The starting design was a 91-residue minibinder set against the Toprim domain of a 65 kDa protein from Zymomonas mobilis subsp. mobilis.

Target sequence: YDLYIAESAIDAISVVGFLSPEKIKAGVKLLSTSGVRTSLTKTLRKIVEKASSVHIAYDWDAVGQRAASLLVGAIKAAFPTKKVENWLPP

Starting binder: QNYPGHGVEIDKSDSTEEKAKQVLGIMKYAGYKDDFTLKDALKVVNFIKQAGGKYRLEIDLFPNKLEITEHPKDPSDPDLKEKTLELTFNN

Folding the sequences together gives this model.
Amino acid sequence: YDLYIAESAIDAISVVGFLSPEKIKAGVKLLSTSGVRTSLTKTLRKIVEKASSVHIAYDWDAVGQRAASLLVGAIKAAFPTKKVENWLPP
Amino acid sequence: QNYPGHGVEIDKSDSTEEKAKQVLGIMKYAGYKDDFTLKDALKVVNFIKQAGGKYRLEIDLFPNKLEITEHPKDPSDPDLKEKTLELTFNN
């Protein structure tokens, strides 16, 4: 599945509005971290490991983007070949 | 915010009803247009609202199902338990 990680559940649902029906049929998982996470927990690591790609969908403000950069780095450190990006809505 | 067009950002300060209308529009765009109702959208918004920052949410999108699981952020808290909302549709 393609994984999207957002700050809140409302933000995670908002991501669906930017996805095509074809992408959703191919498999999408959305996570809310309920706050800007910068590291992998045991549970988040397992979910990221199974993902085909990871998209960090934090808010585009200074706090959200710093946290997104840290989380991308943490995922790449744990899974060096994982496709990970700081995701911008089109 | 920076989501023009098809993307609808849900305003966190909006009423439950306004959030539900936005969720309805989002899900109809995503291909659930005939089966996802305002009543379903209200269930989703209310389920998310009760998470209250104490839960991490996992949302699984399937062609015929929307599944939302609320995981306790603190698994040692005896007052917090995993909860699931499941909505199924004709496809």
């Amino acid at each position: 599945y393609d994984l999207y990680i957002a700050e809140s559940a409302i933000d995670a649902i908002s991501v669906v509005g930017f996805l095509s029906p074809e992408k959703i049929k191919a498999g999408v998982k959305l996570l809310s971290t309920s706050g800007v996470r910068t590291s992998l927990t045991k549970t988040l690591r397992k979910i990221v490991e199974k993902a085909s790609s990871v998209h960090i969908a934090y808010d585009w403000d200074a706090v959200g983007q710093r946290a997104a950069s840290l989380l991308v780095g943490a995922i790449k450190a744990a899974f060096p070949t994982k496709k990970v990006e700081n995701w911008l809505p089109p | 915010q920076n989501y023009p067009g098809h993307g609808v950002e849900i305003d966190k300060s909006d009423s439950t009803e306004e959030k539900a209308k936005q969720v309805l529009g989002i899900m109809k765009y995503a291909g659930y247009k005939d089966d996802f109702t305002l009543k379903d959208a209200l269930k989703v918004v209310n389920f998310i609202k009760q998470a209250g920052g104490k839960y991490r949410l996992e949302i699984d999108l399937f062609p015929n199902k929307l599944e939302i699981t609320e995981h306790p952020k603190d698994p040692s808290d005896p007052d917090l338990k995993e909860k699931t909302l499941e909505l199924t549709f004709n496809n």

The binder's first strand ran along a target strand, with backbone hydrogen bonds joining binder L57, I59 and L61 to target S32, L30 and V28. Binder E58 and D60 both formed salt bridges with target K29. The binder's helices covered the target helix that carries A9, I13, V16 and G17, while its N-terminal loop reached target D11 and S14. All structures and binding effects described here were computed, not measured.

Each design was made from the best sequence so far, called the parent sequence, and compared with it.

## Design 1: V8→N and L57→V

With V8→N in the N-terminal loop and L57→V in the first strand, the binder was predicted to bind more tightly. Position 8 only grazed the target before and after. Valine at 57 preserved the packing on target A9 and the backbone bond to S32, and binder R56 now met target L31. Valine's preference for strands may have contributed, but neither mutation was tested alone. Both were carried forward.

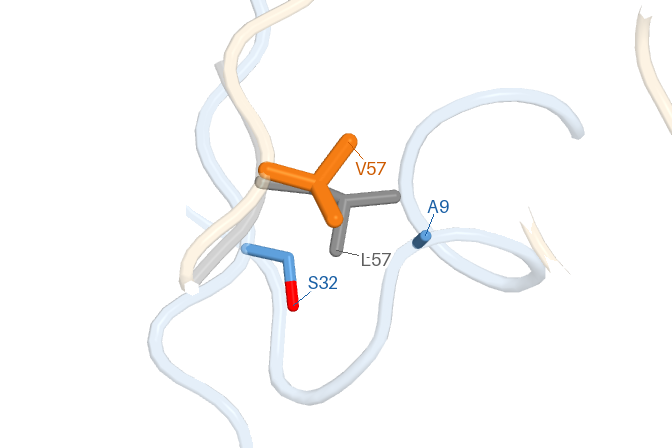
L57→V beside target A9 and S32, with the old side chain in gray, the new one in orange and target residues in blue. In every panel, a dashed line is a polar contact in that particular model; the description keeps to bonds found in a majority of the models.

## Design 2: M27→S and D60→W

Combining M27→S in the first helix with D60→W in the first strand was expected to hurt. Position 27 remained at the fringe of target V16. Tryptophan lay against target Y1 and K29 but could not replace aspartate's salt bridge to that lysine. The lost charge pair is a plausible cause, although serine is also a poorer helix former than methionine. Neither mutation was kept.

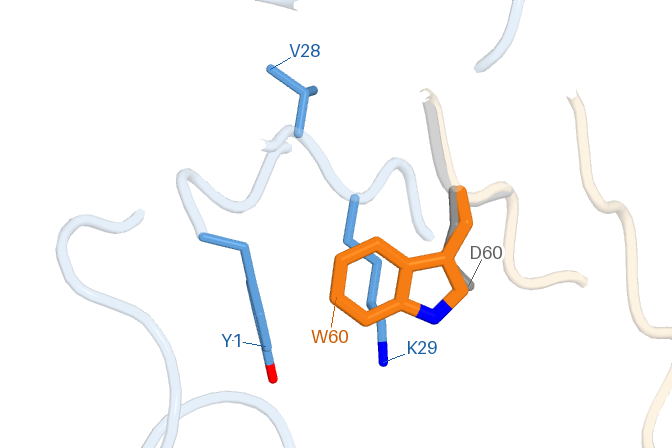
D60→W with target Y1, V28 and K29.

## Design 3: H6→V

The loop mutation H6→V left predicted binding about the same. Histidine had no lasting contact with the target, and valine only brushed target S14. Binder I26 gained packing on that serine while binder I10 lost its contact with target I13. The parent sequence was retained.

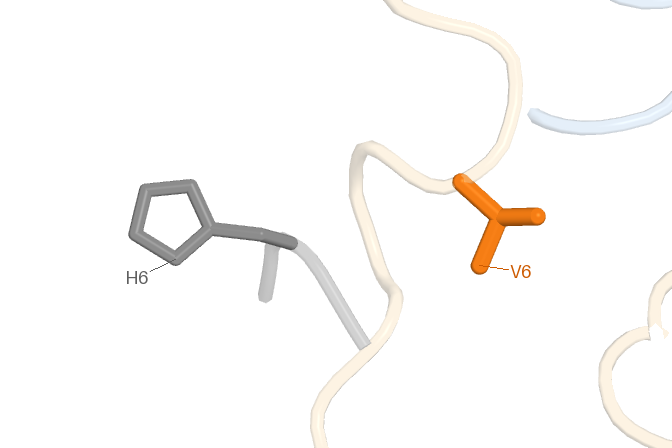
H6→V, with the old binder overlaid on the new pose and no target residue near enough to draw.

## Design 4: Y3→M

Y3→M, near the binder's N terminus, was expected neither to help nor to hurt. In the parent sequence the tyrosine rested on target W60 and P89, whereas methionine found no stable partner. This peripheral packing therefore seemed to contribute little. The mutation was not adopted.

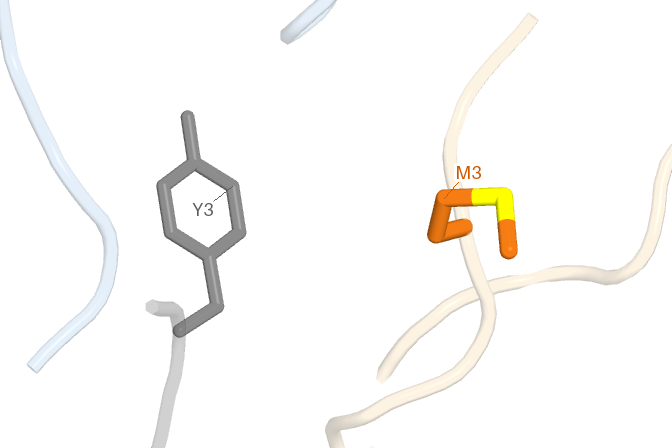
Y3→M, with the old binder superimposed on the new pose and no target residue within drawing range.

## Design 5: R56→L

R56→L in the first strand gave a design predicted to bind far more tightly. Arginine had lain against target L31, while leucine settled on target T33 and T43, whose methyl groups can accommodate a nonpolar neighbour. Contacts shifted elsewhere too: binder I26 reached target I13 as binder I10 and I48 left it, and binder Y29 gained a hydrogen bond to the backbone of target L19.

Removing a long, positively charged side chain, which is costly to shield from water, may have mattered more than leucine's particular contacts. This design became the parent sequence.

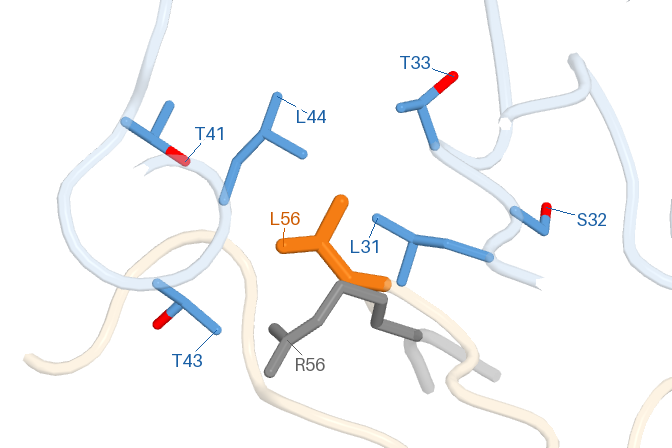
R56→L among target L31, T33, T41 and T43.

## Design 6: H6→V and E9→K

Together, the loop mutations H6→V and E9→K were expected to help. Neither original residue had held a steady contact. Valine now packed on target G17, and lysine lay against target D11 and formed a salt bridge with target D59. The loop's backbone also engaged, with hydrogen bonds from binder G7 to target G17 and from binder I10 to target S14.

A positive charge should suit this acidic patch better than glutamate. H6→V alone had been neutral, which points toward the lysine, but that was in an earlier parent sequence and the two may have cooperated. Both were carried forward.

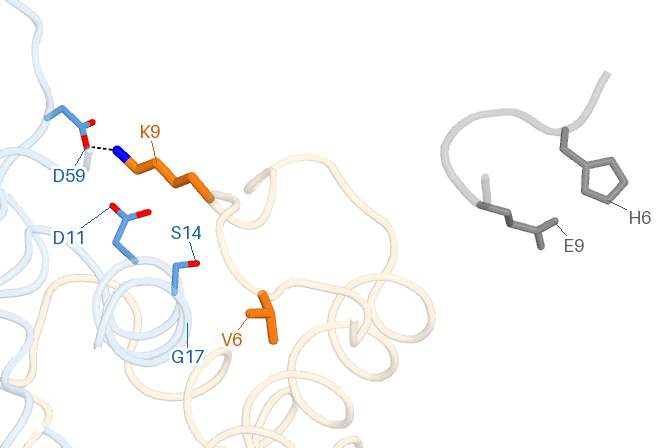
E9→K and H6→V near target D11, S14, G17 and D59, with the old binder overlaid on the new pose.

## Design 7: L56→H and E58→Y

The design carrying L56→H and E58→Y, both in the first strand, was predicted to bind more weakly. Histidine stayed on target T33 but lost T43. Tyrosine reached target L31 and I47 at the expense of the salt bridge to K29. This comparison alone could not apportion the cost, and the pair was dropped.

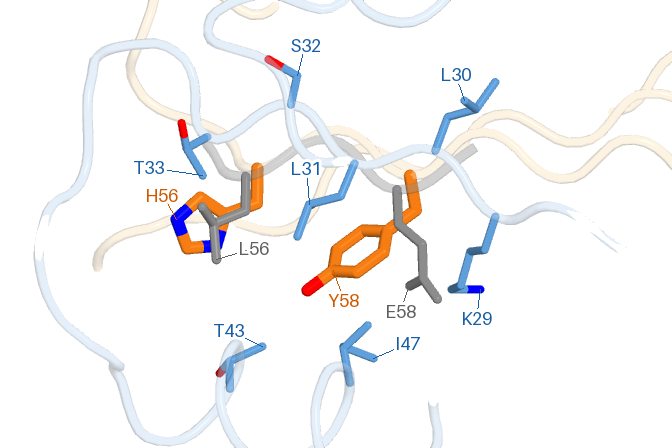
L56→H and E58→Y with target K29, L31, T33, T43 and I47.

## Design 8: G7→F and I26→W

G7→F in the loop, paired with I26→W in the first helix, was expected to hurt. Tryptophan spread beyond target I13 and V16 onto I10 and S14. Meanwhile the binder's loop lost its backbone bonds to target G17 and S14 and its salt bridge from K9 to target D59. Either the loss of glycine's flexibility or crowding by the new rings could have displaced it. The parent sequence stood.

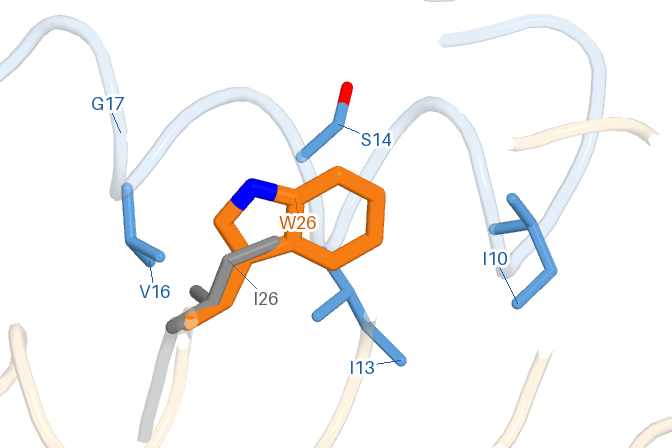
I26→W against target I10, I13, S14, V16 and G17.

## Design 9: A30→L and Y55→H

With A30→L in the first helix and Y55→H in the first strand, the binder was predicted to bind more weakly. Leucine added target V16 and P21 to alanine's contact with I24, and position 55 kept its backbone bond to target S34. However, binder V6 and Y29 came away from target G17. The larger leucine may have disturbed the fit, though an effect of histidine could not be excluded. Both were set aside.

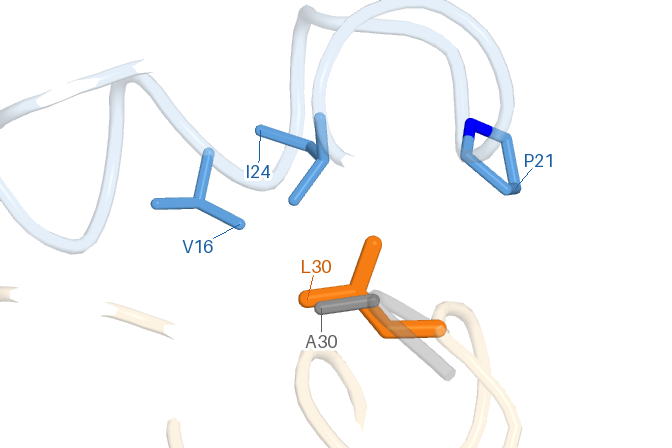
A30→L beside target V16, P21 and I24.

## Design 10: V6→S

The single loop mutation V6→S was expected to hurt. Serine scarcely reached target G17, where valine had packed, and the adjacent backbone bond from binder G7 disappeared. Binder M27 and A30 also lost their packing. Glycine leaves a helix surface exposed, and in this parent sequence valine probably steadied the loop by covering that spot. Valine stayed.

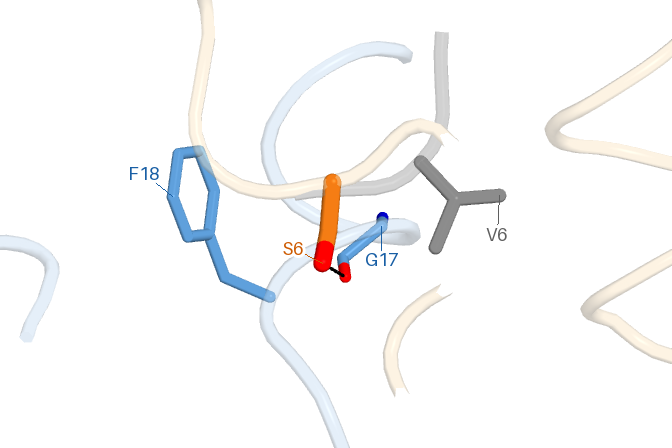
V6→S near target G17 and F18.

## Design 11: V57→I

V57→I in the first strand made no appreciable difference to predicted binding. Isoleucine retained the packing on target A9 and the backbone bond to S32, though it no longer packed against that serine. Both side chains are β-branched and suit a strand, and the extra carbon apparently offered nothing. The mutation was not kept.

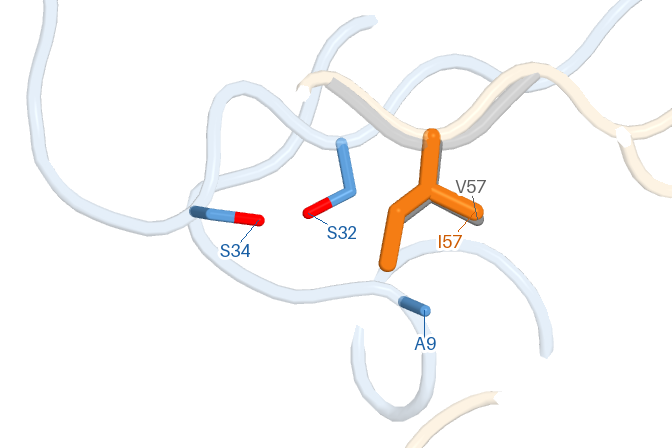
V57→I with target A9, S32 and S34.

## Design 12: Y29→M and E58→W

Introducing Y29→M in the first helix and E58→W in the first strand gave a binder predicted to bind more weakly. Methionine still touched target G17 and P21, but lost I24 and the hydrogen bond to the L19 backbone. Tryptophan covered target L3, K29, L31 and I47 without forming a salt bridge. Broader packing seemingly failed to repay the lost polar interactions, although the two effects were not separated. Neither was carried forward.

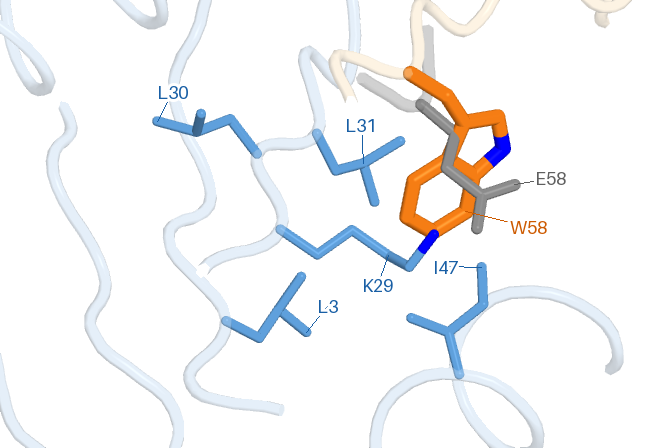
E58→W among target L3, K29, L31 and I47.

## Design 13: K12→E and K49→D

The charge reversals K12→E in the loop and K49→D in the second helix were expected to have little net effect. Position 12 gave up salt bridges to target D11 and D59 but still packed on target I10, and position 49 had no lasting contact in either form. Those bridges appeared dispensable, perhaps because binder K9 still served the acidic patch. The parent sequence was unchanged.

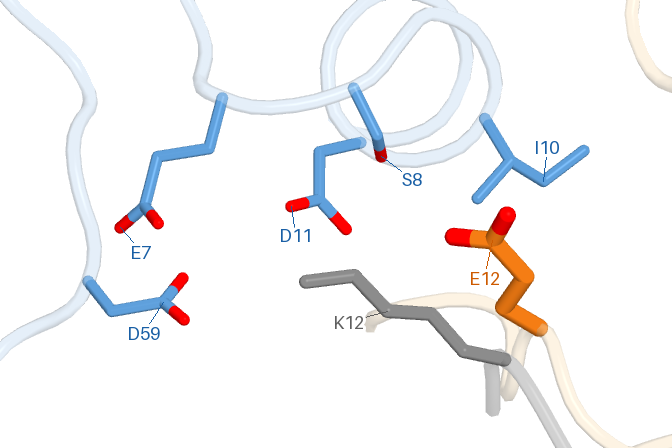
K12→E near target I10, D11 and D59.

## Design 14: G52→S

With G52→S in the loop before the first strand, the binder was predicted to bind about as tightly as before. Both residues merely skimmed target S34. Binder K73 stopped packing on that serine at no evident cost, and glycine was retained.

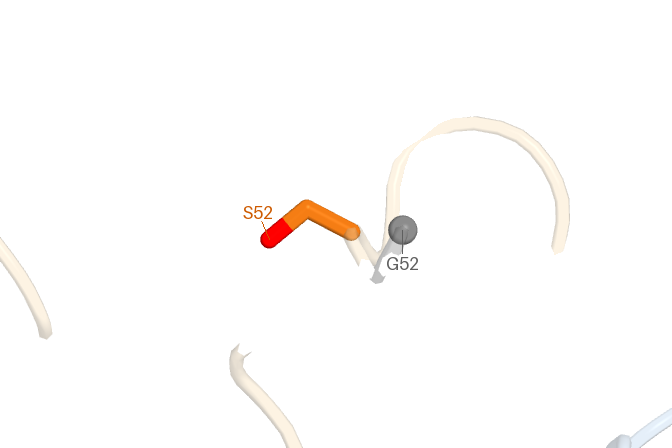
G52→S, with no target residue close enough to show.

## Design 15: L56→Q

L56→Q in the first strand was expected to be roughly neutral. Glutamine exchanged leucine's contacts with target T33 and T43 for packing and a hydrogen bond at target T41. Threonine offers both a methyl and a hydroxyl, which may explain why this patch accepted either uncharged residue. The result supported the idea that arginine's charge or length had been the liability. Leucine remained in place.

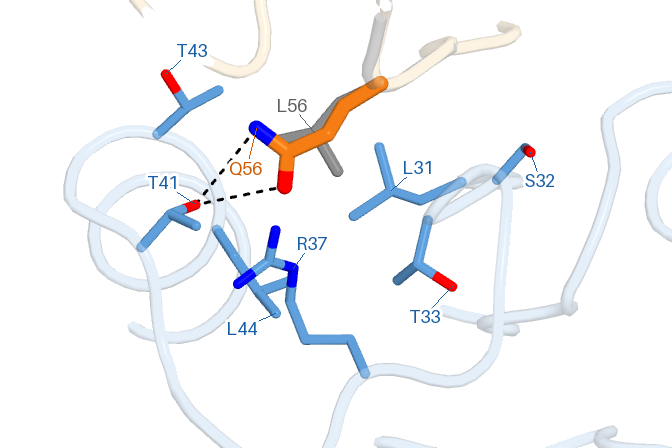
L56→Q among target T33, R37, T41 and T43.

## Design 16: K12→D and I59→F

Predicted binding held level when K12→D in the loop was combined with I59→F in the first strand. Position 12 again lost its salt bridges while staying on target I10. Phenylalanine kept the backbone bond to target L30 and added target A9 and A12 to the packing on I13 and L30, while binder M27 lost target I13. The ring seemed tolerated, though opposing effects could have cancelled. The pair was not adopted.

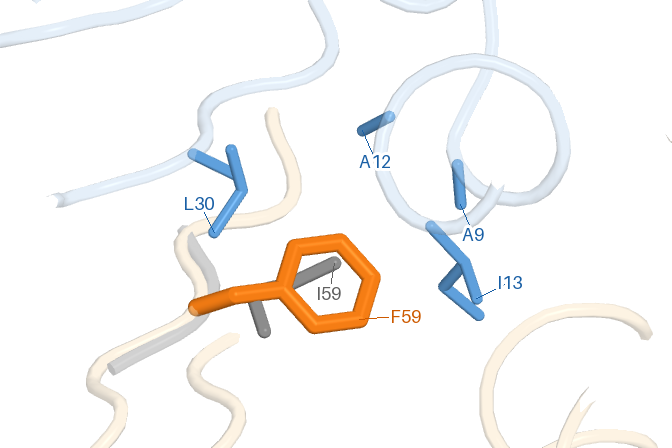
I59→F against target A9, A12, I13 and L30.

## Design 17: K9→Y

The loop mutation K9→Y was expected to hurt. Tyrosine lay on target S14 and F18, giving up lysine's contact with D11 and its salt bridge to D59. Binder V6 and G7 also lost their hold on target G17. This suggested that the lysine helped position the whole loop as well as pairing a charge, and it was retained.

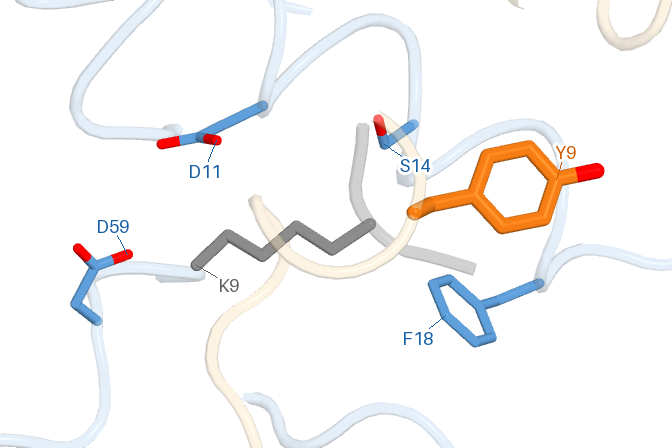
K9→Y with target D11, S14, F18 and D59.

## Design 18: E58→Y

Carrying only E58→Y in the first strand, the binder was predicted to bind more weakly. The ring packed on target L31 and I47 in place of glutamate's salt bridge to K29, and no other contacts changed. The charge pair was thus probably worth more than the nonpolar packing, and its loss could have sufficed to explain design 7. Glutamate stayed.

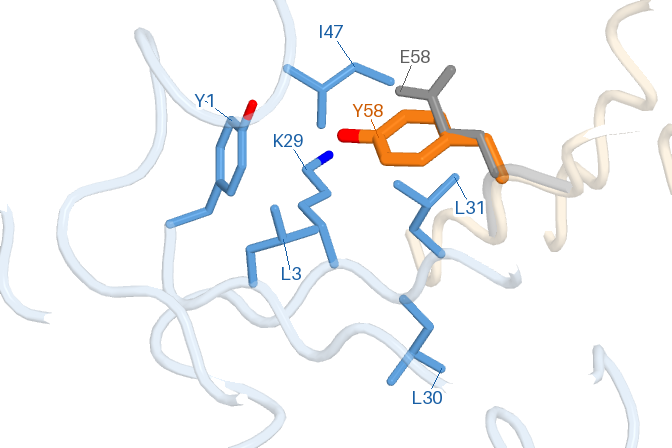
E58→Y beside target K29, L31 and I47.

## Design 19: V6→N and H71→S

V6→N in the loop and H71→S in the second strand were together expected to hurt. Valine had packed on target G17 and histidine on target T43, and neither replacement held a contact. As with serine at position 6, the backbone bond from binder G7 to target G17 was lost. Either mutation could have contributed, and neither was kept.

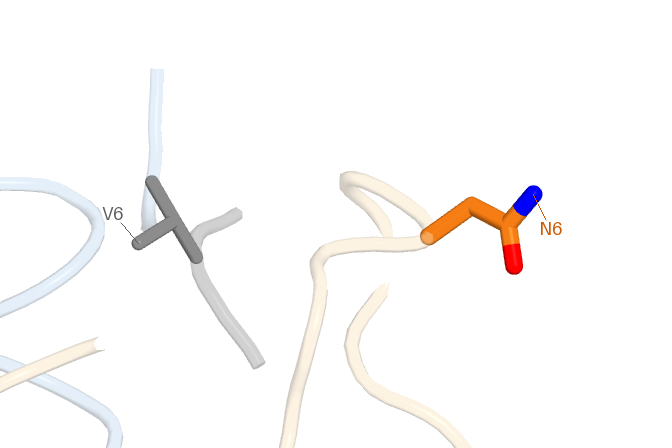
V6→N, with the old binder overlaid on the new pose and no target residue near enough to appear.

## The final design and what the target favors

The best sequence overall was design 6, which carried H6→V, V8→N, E9→K, R56→L and L57→V. It was predicted to bind far more tightly than the starting design, and its interface was modelled with confidence.

Final binder: QNYPGVGNKIDKSDSTEEKAKQVLGIMKYAGYKDDFTLKDALKVVNFIKQAGGKYLVEIDLFPNKLEITEHPKDPSDPDLKEKTLELTFNN

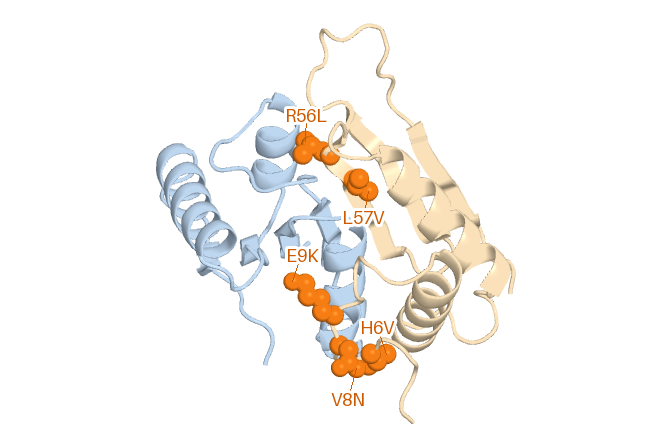
The final complex, with the target in pale blue, the binder in pale orange and side chains that differ from the start as orange spheres.

The predictions favored a binder strand paired with target L30 and S32, with nonpolar side chains at binder positions 57, 59 and 61 facing target A9, I13 and V16. Position 56 did best with an uncharged residue, leucine or glutamine, against the target's threonines. Target K29 called for an acidic partner at binder 58 and, less certainly, at 60. In the first helix, binder I26, Y29 and A30 covered the target surface from I13 to I24. The binder's loop was best served by valine at 6 and, probably, glycine at 7 against target G17, with lysine at 9 facing target D11 and D59. Binder positions 3, 12, 49 and 52 tolerated the replacements tried.

The predictions argued against arginine at binder 56, small polar residues at 6, and aromatic rings in place of the charges at 9 and 58. Designs with bulkier residues at 26 or 30 also fared worse, though each carried a second mutation. Across this surface, preserving the loop's backbone bonds and the key charge pairs appeared to matter more than enlarging side chains to touch more of the target.